# Side-chain swaps in an antibody Fv against a DUF370 protein

The binder covers a surface made mostly of strands and loops, with a small helical part, on a DUF370 domain-containing protein from Chloroflexota. Isoleucines and valines lie there among acidic and basic side chains. The binder is an antibody Fv that starts out making most of its contacts through the heavy-chain loops CDR-H2 and CDR-H3.

Target sequence, possibly one domain of the protein: MQIVIIGEYEVSYDAAGEPALIIHHVVRGYDAAGFDAATAAELGALLAVRQKRIRELGSYRAVFGAGGDVTLYTATNQRAVYLTSEQAARLATLLTATS

Starting Fv: VH: EVQLVESGGGLVQPGGSLRLSCAASGFTLDGSLINWVRQAPGKGLEWVGEIGILSSEVTTHYAESVKGRFTISRDDSKNSLYLQMNSLKTEDTAVYYCARDHVRLRLLPSPGDGMAPWGQGTTVTVSS VL: DIVMTQTPLSLSVTPGQPASISCKSSQSLELFGAPHPLNWVLQKPGQSPQRLIYEVSNRDSGVPDRFSGSGSGTDFTLKISRVEAEDVGVYYCMQHFDLPTFGQGTKLEIK

This is the structural model for those sequences.
């Protein structure tokens, strides 16, 4: 298991875990997003290649900005996670380092 | 002992600037969520902004009434936070408090001891 | 912004009697898998505010057990089982579900 602080999130990743990826909001104190191993790997692949479109990821919708920032929305269209381009790159590194 | 001490209040004209300080003792700023809260004369409490500090990541958020005019920053060498207030208005007249909470970790060890102190406040008066 | 509405705004209580303060939020504060982000703060006369209750029902260190918090969703309550003279002051509820906001305050006085 790896645990890193990225932006305002405590991010934990364990490819054998259930869920495999947890993005926890350290200011508000809740789990902002969680992904199974397959979806976490898909997220890692999407973040590793600069995207310019909206992508479905399990129950989340990822919206990539022109500057390389990313926003994850819940199924009810609530903003769950926001990462700058630099933070998204750090998350990509975490998720692809063990692939 | 865990303490917060505000300073830097005073009388300033509308449109002026003032910098408040919040000096922390008995704990380090890492792992802290520090809030600025103000209270106008005879009124209730109003949240102004927050700074969350963890593992070199710094996150700030502001109330809409002060966004763009107020900035929270830190000075680790003095274990202190600052509230820079620009373009001051008479509505900003208040006692300003800083108050400590903790960032809310899921798996990593909690960095604080659980105390949530408030400072004694510093008074800002914005008047012609 | 989430609006927090307290009732009553003023409460006068005979010592030894119970008191109850309601706090209602303009939207649900429920978070999946997390405690409701709702605190109670007391400001005694001439003093700085102090947190009494965090996450709806957890008393801070040194807060007497005659104070209790309850509620969920949009409706929250602070109760004092037996009011004492030292309990006078203004009670605020506060949410941190989103950008924090306070209720208007409830002034507690001894009758």
């Amino acid at each position: 298991m790896q645990i890193v602080i990225i932006g305002e999130y405590e991010v934990s990743y364990d490819a054998a875990g259930e869920p495999a990826l947890i993005i926890h909001h350290v200011v508000r104190g809740y789990d902002a997003a969680g992904f199974d191993a397959a979806t976490a790997a898909e997220l890692g692949a999407l973040l590793a290649v600069r995207q310019k479109r909206i992508r479905e990821l399990g129950s989340y919708r990822a919206v990539f900005g022109a500057g390389g920032d990313v926003t994850l929305y819940t199924a009810t269209n609530q903003r769950a996670v926001y990462l700058t381009s630099e933070q998204a790159a750090r998350l990509a590194t975490l998720l692809t380092a063990t692939s | 002992e865990v303490q917060l001490v505000e300073s830097g209040g005073g009388l300033v004209q509308p449109g002026g600037s003032l910098r408040l300080s919040c000096a922390a003792s008995g704990f380090t700023l890492d792992g802290s969520l520090i809030n600025w809260v103000r209270q106008a004369p005879g009124k209730g409490l109003e949240w102004v902004g927050e700074i969350g500090i963890l593992s070199s990541e710094v996150t700030t958020h502001y109330a809409e009434s002060v966004k763009g005019r107020f900035t929270i920053s830190r000075d680790d060498s003095k274990n202190s936070l600052y509230l820079q207030m620009n373009s001051l208005k008479t509505e900003d007249t208040a006692v300003y408090y800083c108050a400590r909470d903790h960032v809310r970790l899921r798996l990593l060890p909690s960095p604080g001891d659980g105390m949530a102190p408030w400072g004694q406040g510093t008074t800002v008066t914005v008047s012609s | 912004d989430i609006v927090m509405t307290q009732t009553p705004l003023s409460l006068s209580v005979t010592p030894g009697q119970p008191a109850s303060i309601s706090c209602k939020s303009s939207q649900s504060l429920e978070l999946f898998g997390a405690p409701h982000p709702l605190n109670w703060v007391l400001q005694k006369p001439g003093q700085s505010p102090q947190r009494l209750i965090y996450e709806v029902s957890n008393r801070d260190s040194g807060v007497p057990d005659r104070f209790s918090g309850s509620g969920s969703g949009t409706d929250f309550t602070l109760k004092i089982s037996r009011v004492e003279a030292e309990d006078v002051g203004v009670y605020y509820c506060m949410q941190h579900f989103d950008l924090p906001t306070f209720g208007q305050g409830t002034k507690l006085e001894i009758k």

Binder residues carry the prefix H: or L: for the heavy or light chain, and residues without a prefix belong to the target. Numbering is sequential along each chain. None of these binders has been made or tested, so every structure and outcome is a computed prediction. Each trial applies one or two swaps to the parent, the best design up to that point.

Trial 1. The swaps are H:Arg106 to Asn in CDR-H3 and L:His96 to Phe in CDR-L3. The arginine lies against Ile22, His24 and Asp31, forms a salt bridge with Asp31, and hydrogen-bonds to Glu10 through its backbone. The histidine only grazes Arg28. Together the swaps likely make the Fv a far looser binder than the parent, and both are dropped. The variant has no reliable modelled position on the target. Short, neutral asparagine cannot keep the salt bridge, a plausible cause, though either swap could contribute.

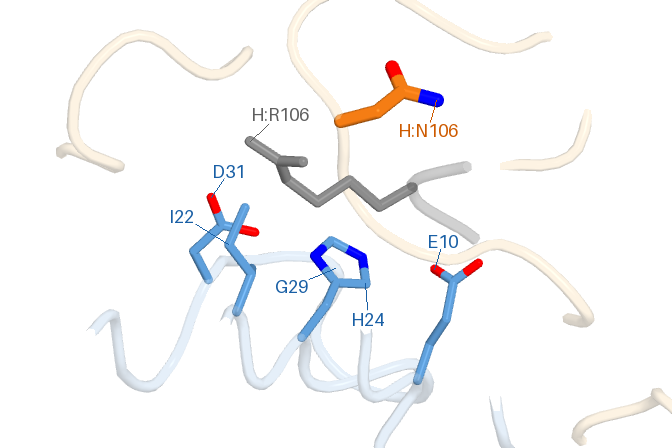
H:Arg106 to Asn, overlaid on the parent's pose near Glu10, His24 and Asp31, with the old side chain gray, the new one orange and target residues blue. Only one of the repeated predictions is pictured each time, with dashes for its possible hydrogen bonds; only those that persist from model to model count as bonds in the text.

Trial 2. H:Arg106 to Asn now comes with H:Leu105 to Ile, next door in CDR-H3. The leucine rests on Glu10 and Val26, while the arginine pairs with Asp31. Swapped into the parent, these changes are predicted to impair binding severely, and neither is kept. Again no dependable bound structure emerges. Suspicion falls on the swap shared with trial 1, although isoleucine, which branches closer to the backbone, may also disturb the loop.

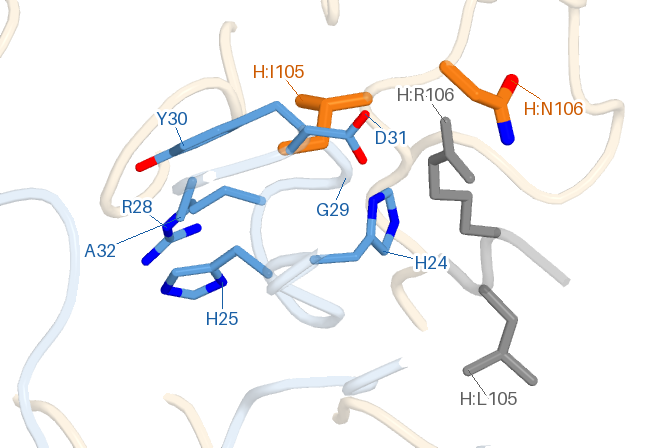
H:Leu105 to Ile and H:Arg106 to Asn, overlaid on the parent's pose near His24, Tyr30 and Asp31.

Trial 3. H:Ser55 to Gln in CDR-H2 is paired with H:Leu107 to Tyr in CDR-H3. The serine touches Ile5, and the leucine touches Ile3 while its backbone bonds to Glu10. In a word, the predicted result is better, and the variant becomes the parent. Glutamine still touches Ile5. Tyrosine lacks the Glu10 bond here but spans Met1, Ile3 and Ser12. Its larger ring probably helps by covering more surface, though this trial alone cannot divide the credit.

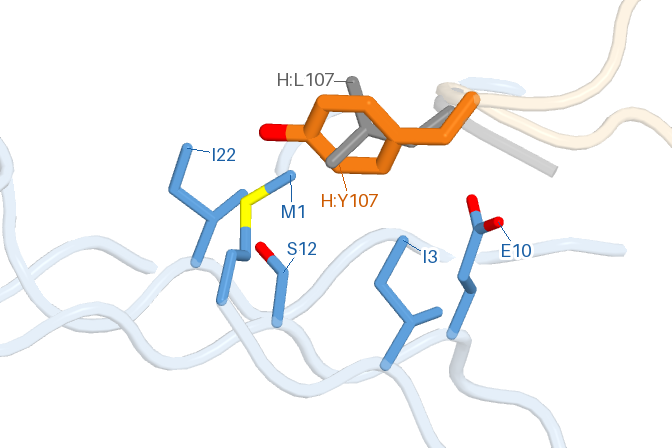
H:Leu107 to Tyr, with Met1, Ile3, Glu10 and Ser12.

Trial 4. The swaps are H:Leu33 to Trp in CDR-H1 and L:Phe97 to Glu in CDR-L3. The leucine sits against Val27, and the phenylalanine brushes Arg28. This variant should bind much less tightly than the parent, according to the prediction, and is discarded. It cannot be placed on the target with confidence. Tryptophan may be too bulky beside Val27, or a charge may be unwelcome where the phenylalanine ring sits.

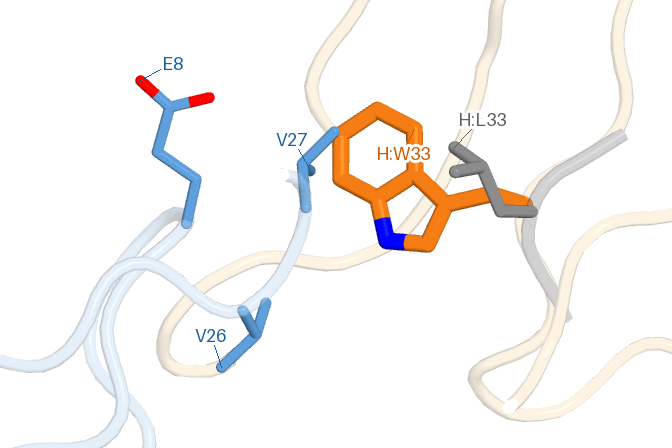
H:Leu33 to Trp, overlaid on the parent's pose near Glu8, Val26 and Val27.

Trial 5. H:Arg106 to His, on its own, replaces the side chain that runs past Ile22 and His24 to Asp31. After this swap, the binder is expected to show a large loss in affinity, so the parent stays. No trustworthy pose is found. Histidine is shorter than arginine and mostly uncharged at neutral pH, which suggests that the site needs reach, positive charge or both.

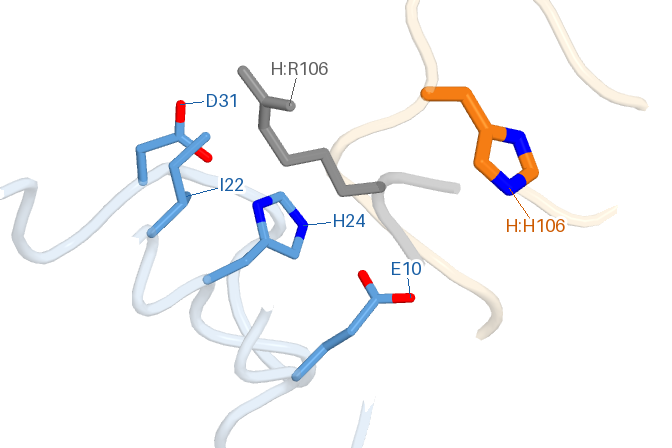
H:Arg106 to His, overlaid on the parent's pose near Ile22, His24 and Asp31.

Trial 6. H:Tyr107 to Leu restores the starting residue where tyrosine covers Met1, Ile3 and Ser12, leaving H:Gln55 in place. Due to this swap, the modelled interaction is undermined, and tyrosine is retained. Leucine reaches only Ile3, and H:Leu105 loses touch with Val26. This isolates a benefit of the tyrosine, probably its broader coverage.

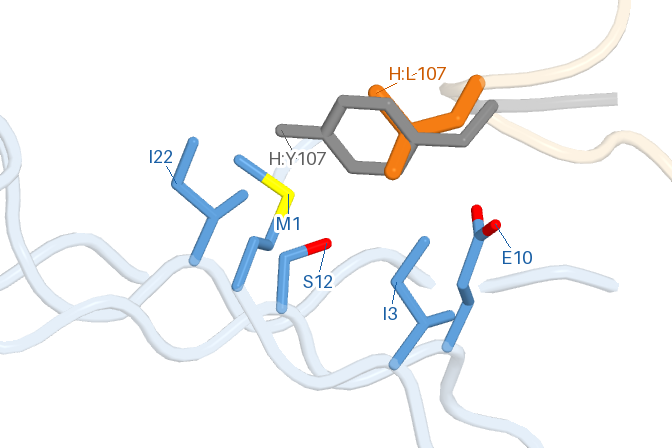
H:Tyr107 to Leu, with Met1, Ile3 and Ser12.

Trial 7. H:Gln55 to Leu, beside Ile5, comes with H:Arg104 to Lys in CDR-H3. This arginine's backbone hydrogen-bonds to His24 and the Val26 backbone, while its side chain bonds to the Val27 backbone and lies over Gly29. The pair likely makes a far looser binder than the parent and is rejected. The bound arrangement is too uncertain to read contacts from. Lysine keeps the charge but lacks arginine's flat group of hydrogen-bond donors, which may matter, although H:Leu55 could also be responsible.

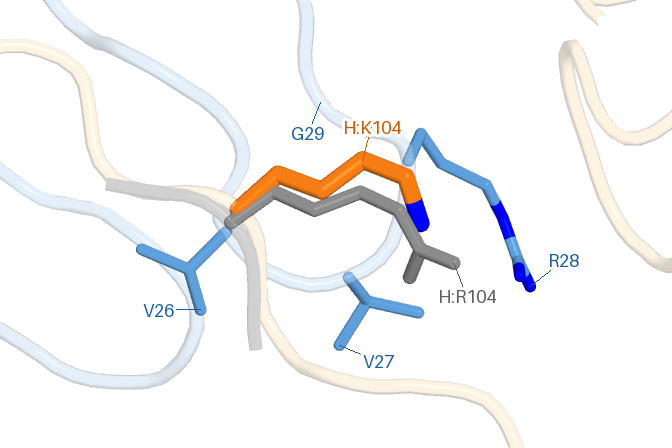
H:Arg104 to Lys, with Val26, Val27, Arg28 and Gly29.

Trial 8. H:Arg106 to Asp changes the residue that contacts Ile22, His24 and Asp31. Put into the parent, it is predicted to impair binding greatly, and arginine stays. The model settles on no convincing complex. An acid would probably repel Asp31, but histidine also fares badly, so loss of the long, positive side chain is the more general explanation.

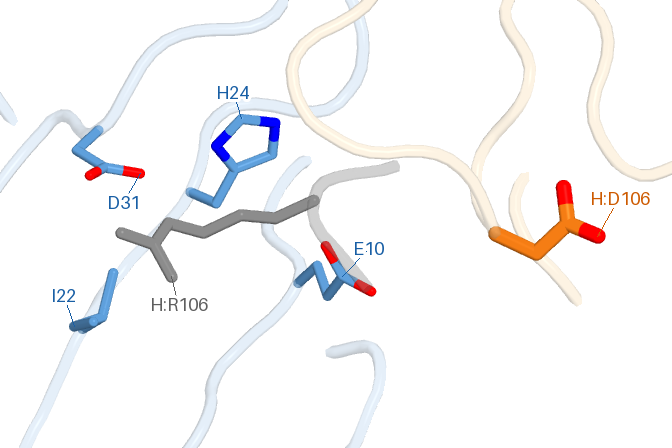
H:Arg106 to Asp, overlaid on the parent's pose near Glu10, His24 and Asp31.

Trial 9. Both swaps lie in CDR-L1: L:Leu31 to Ala and L:Gly33 to Asn. The leucine leans on Tyr30, and the glycine has no lasting target contact. The one-word summary of the prediction is better, and both swaps carry forward. Alanine still touches Tyr30, and asparagine hydrogen-bonds to Asp31. Between them, L:Phe32 now rests on Asp31 and bonds to it backbone to backbone, while H:Tyr107 gains contact with Glu10. The new bonds plausibly explain the gain, with the smaller alanine perhaps letting the loop settle, but neither swap is tried alone.

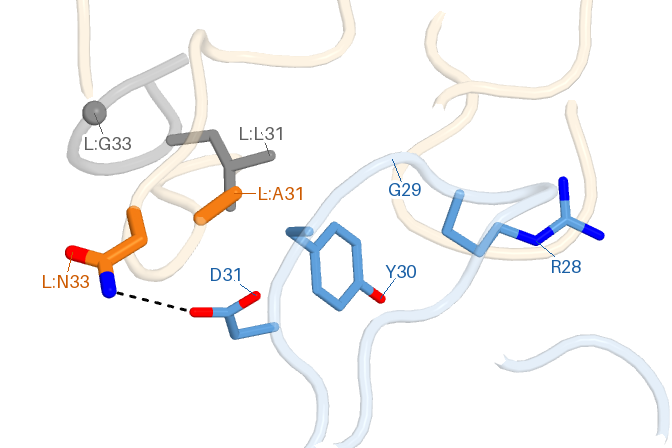
L:Leu31 to Ala and L:Gly33 to Asn, with Tyr30 and Asp31.

Trial 10. H:Gly52 to Leu adds a side chain at a CDR-H2 position with no consistent target contact. The variant is expected to bind more tightly than the parent and takes its place. Leucine fits against Glu8 and Val27, probably filling unused space. H:Glu57 gains a hydrogen bond to Gln87, and the framework residue H:His61 now lies against Glu8. These gains apparently outweigh H:Glu50 nearing the like-charged Glu8, H:Glu57 losing its packing against Gly7, and H:Arg106 leaving Ile22.

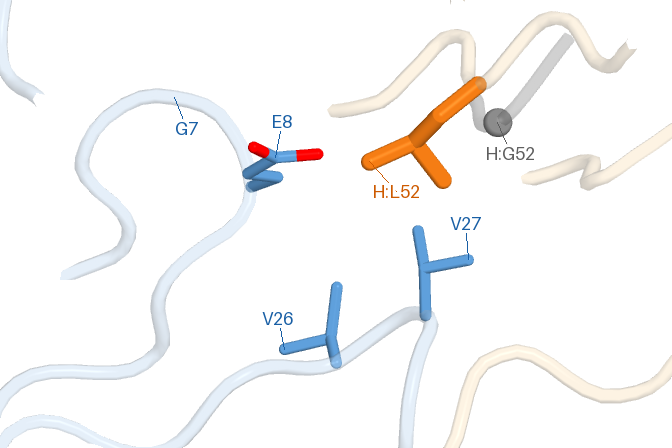
H:Gly52 to Leu, with Gly7, Glu8, Val26 and Val27.

Trial 11. H:Arg104 to Ala is combined with H:Tyr107 to Asp. The arginine engages His24, Val26, Val27 and Gly29. The tyrosine covers Met1, Ile3, Glu10 and Ser12, with a backbone bond to Glu10. After these swaps, predicted affinity falls far below that of the parent, which stands. Alanine keeps only the backbone bonds to His24 and Val26, and aspartate scarcely reaches Glu10. H:Glu57 also loses its bonds to Gly7, Gln87 and Arg90, and new packing by H:Arg106 and L:Phe32 does not compensate. Lost side-chain coverage and an acid near Glu10 may both contribute.

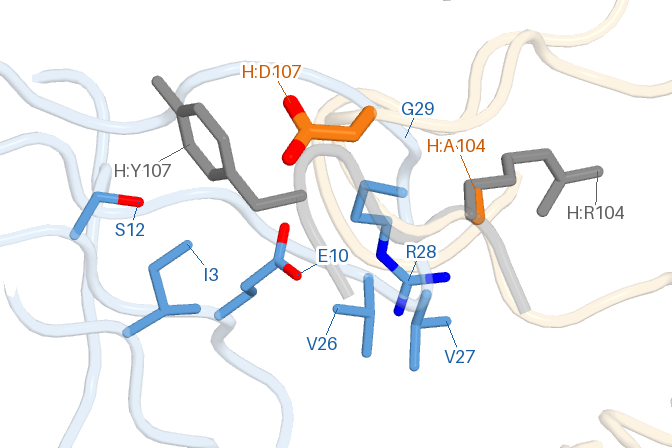
H:Arg104 to Ala and H:Tyr107 to Asp, with Ile3, Glu10, Val27 and Gly29.

Trial 12. The swaps are H:Leu54 to Thr, where CDR-H2 touches Ile5, and H:Arg104 to Gln, along the stretch from His24 to Gly29. Due to the pair, the computed interaction is badly undermined, and the parent is unchanged. Threonine makes no steady contact, and glutamine retains only the backbone bond to His24. Some packing appears elsewhere, but L:Asn33 lets go of Asp31. Both replacements may be too short to reach their partners, and their shares of the loss are unknown.

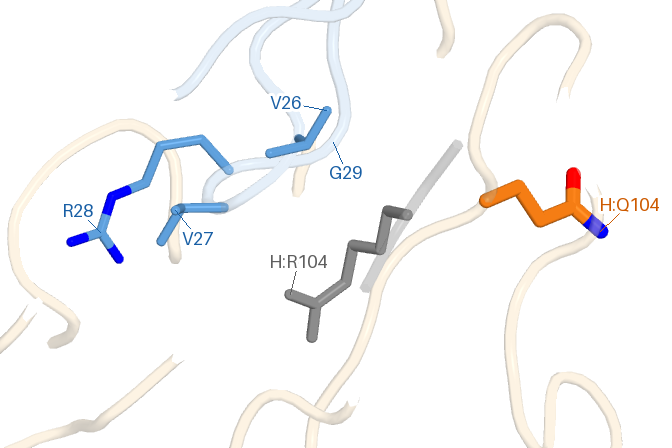
H:Arg104 to Gln, with Val26, Val27, Arg28 and Gly29.

Trial 13. H:Leu33 to Asp alters the CDR-H1 contact with Val27. It likely makes the Fv a looser binder than the parent and is not kept. Aspartate still touches Val27, but the bonds from H:Glu57 to Gln87 and from L:Asn33 to Asp31 disappear, while H:Leu54 and H:Arg106 add some packing. Holding a charge against nonpolar valine probably costs it favorable contact with water and offers little in return.

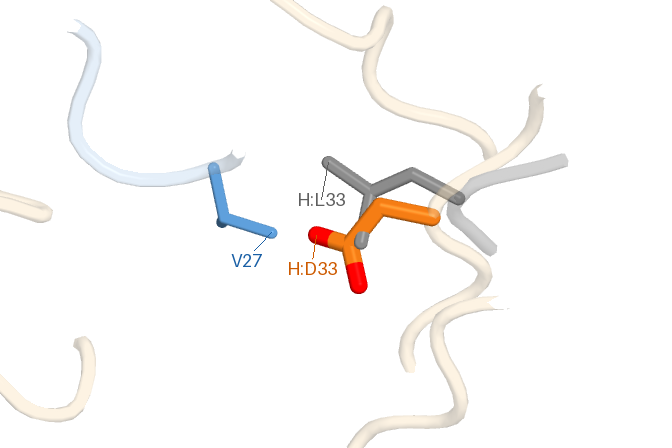
H:Leu33 to Asp, with Val27.

Trial 14. H:Arg104 to Ser comes with L:His96 to Asp. In this parent both side chains hydrogen-bond to target backbone, the arginine at Val27 and the histidine at Arg28. Swapped in together, the changes sharply impair predicted binding and are dropped. Serine keeps the backbone bonds to His24 and Val26 but misses Val27 and Gly29, and aspartate hardly meets Arg28. Arg28 trades its salt bridge with H:Glu50 for one with L:Asp98, whose backbone bond to it is lost, and L:Asn33 releases Asp31. Either swap may unsettle the bonding around this target loop.

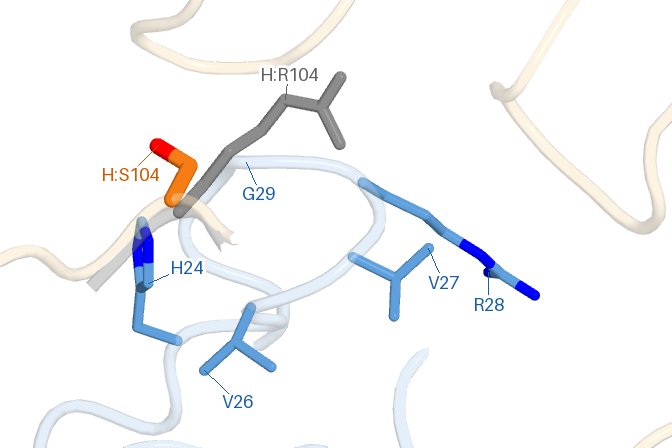
H:Arg104 to Ser, with His24, Val26, Val27 and Gly29.

Trial 15. H:Leu105 to Phe enlarges the side chain resting on Glu10 and Val26. The variant should, by prediction, bind about as well as the parent, which is retained. Phenylalanine keeps both contacts and adds Ile5. H:Arg106 regains Ile22 and H:Leu108 settles against Glu10, but L:Asn33 loses its bond to Asp31. The site seems to have room for a ring, with gains and losses roughly cancelling.

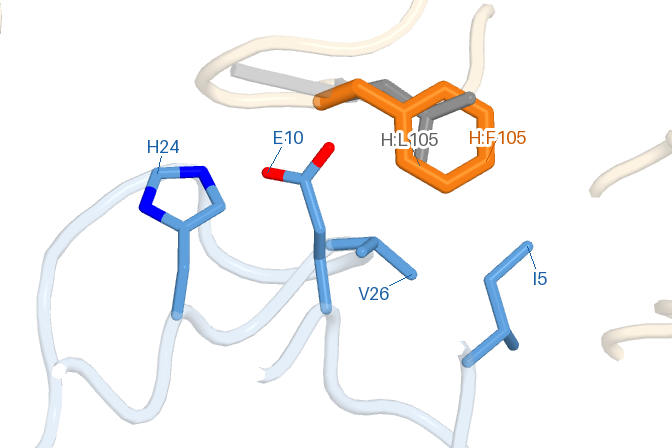
H:Leu105 to Phe, with Ile5, Glu10, His24 and Val26.

The best design is the one from trial 10, with a confidently modelled interface and far better predicted binding than the start. It carries H:Gly52 to Leu, H:Ser55 to Gln, H:Leu107 to Tyr, L:Leu31 to Ala and L:Gly33 to Asn.

Final Fv: VH: EVQLVESGGGLVQPGGSLRLSCAASGFTLDGSLINWVRQAPGKGLEWVGEILILQSEVTTHYAESVKGRFTISRDDSKNSLYLQMNSLKTEDTAVYYCARDHVRLRYLPSPGDGMAPWGQGTTVTVSS VL: DIVMTQTPLSLSVTPGQPASISCKSSQSLEAFNAPHPLNWVLQKPGQSPQRLIYEVSNRDSGVPDRFSGSGSGTDFTLKISRVEAEDVGVYYCMQHFDLPTFGQGTKLEIK

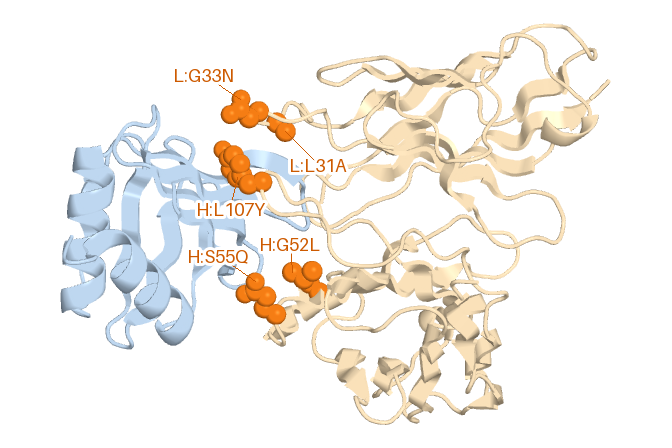
The whole final complex, with the target pale blue, the binder pale orange and side chains that differ from the start as orange spheres.

Against this target, the predictions favor a CDR-H3 whose backbone bonds to Glu10, His24 and Val26 and whose large side chains cover the surrounding surface. H:Arg106 supplies a long, positive partner for Asp31, and H:Tyr107 outdoes leucine across Met1, Ile3 and Ser12. H:Arg104 reaches the Val27 backbone and appears worth keeping: every variant without it fares far worse, though each carries a second swap. Position H:105 accepts leucine or phenylalanine.

Around that loop, the predictions favor medium-sized nonpolar side chains, with H:Leu33 and H:Leu52 on Val27. The best design also keeps H:Leu54 and H:Leu108 on the isoleucine patch, and salt bridges from H:Glu50 to Arg28 and from H:Glu57 to Arg90. In the light chain, L:Ala31 and L:Asn33 are favored as a pair beside Tyr30 and Asp31, while CDR-L3 hydrogen-bonds to Arg28 and Tyr30. The predictions argue against replacing either of the arginines H:Arg104 and H:Arg106, and against putting an acid beside Val27 or Asp31. On the weaker evidence of paired swaps, they also disfavor tryptophan at H:33 and acids at H:107, L:96 and L:97.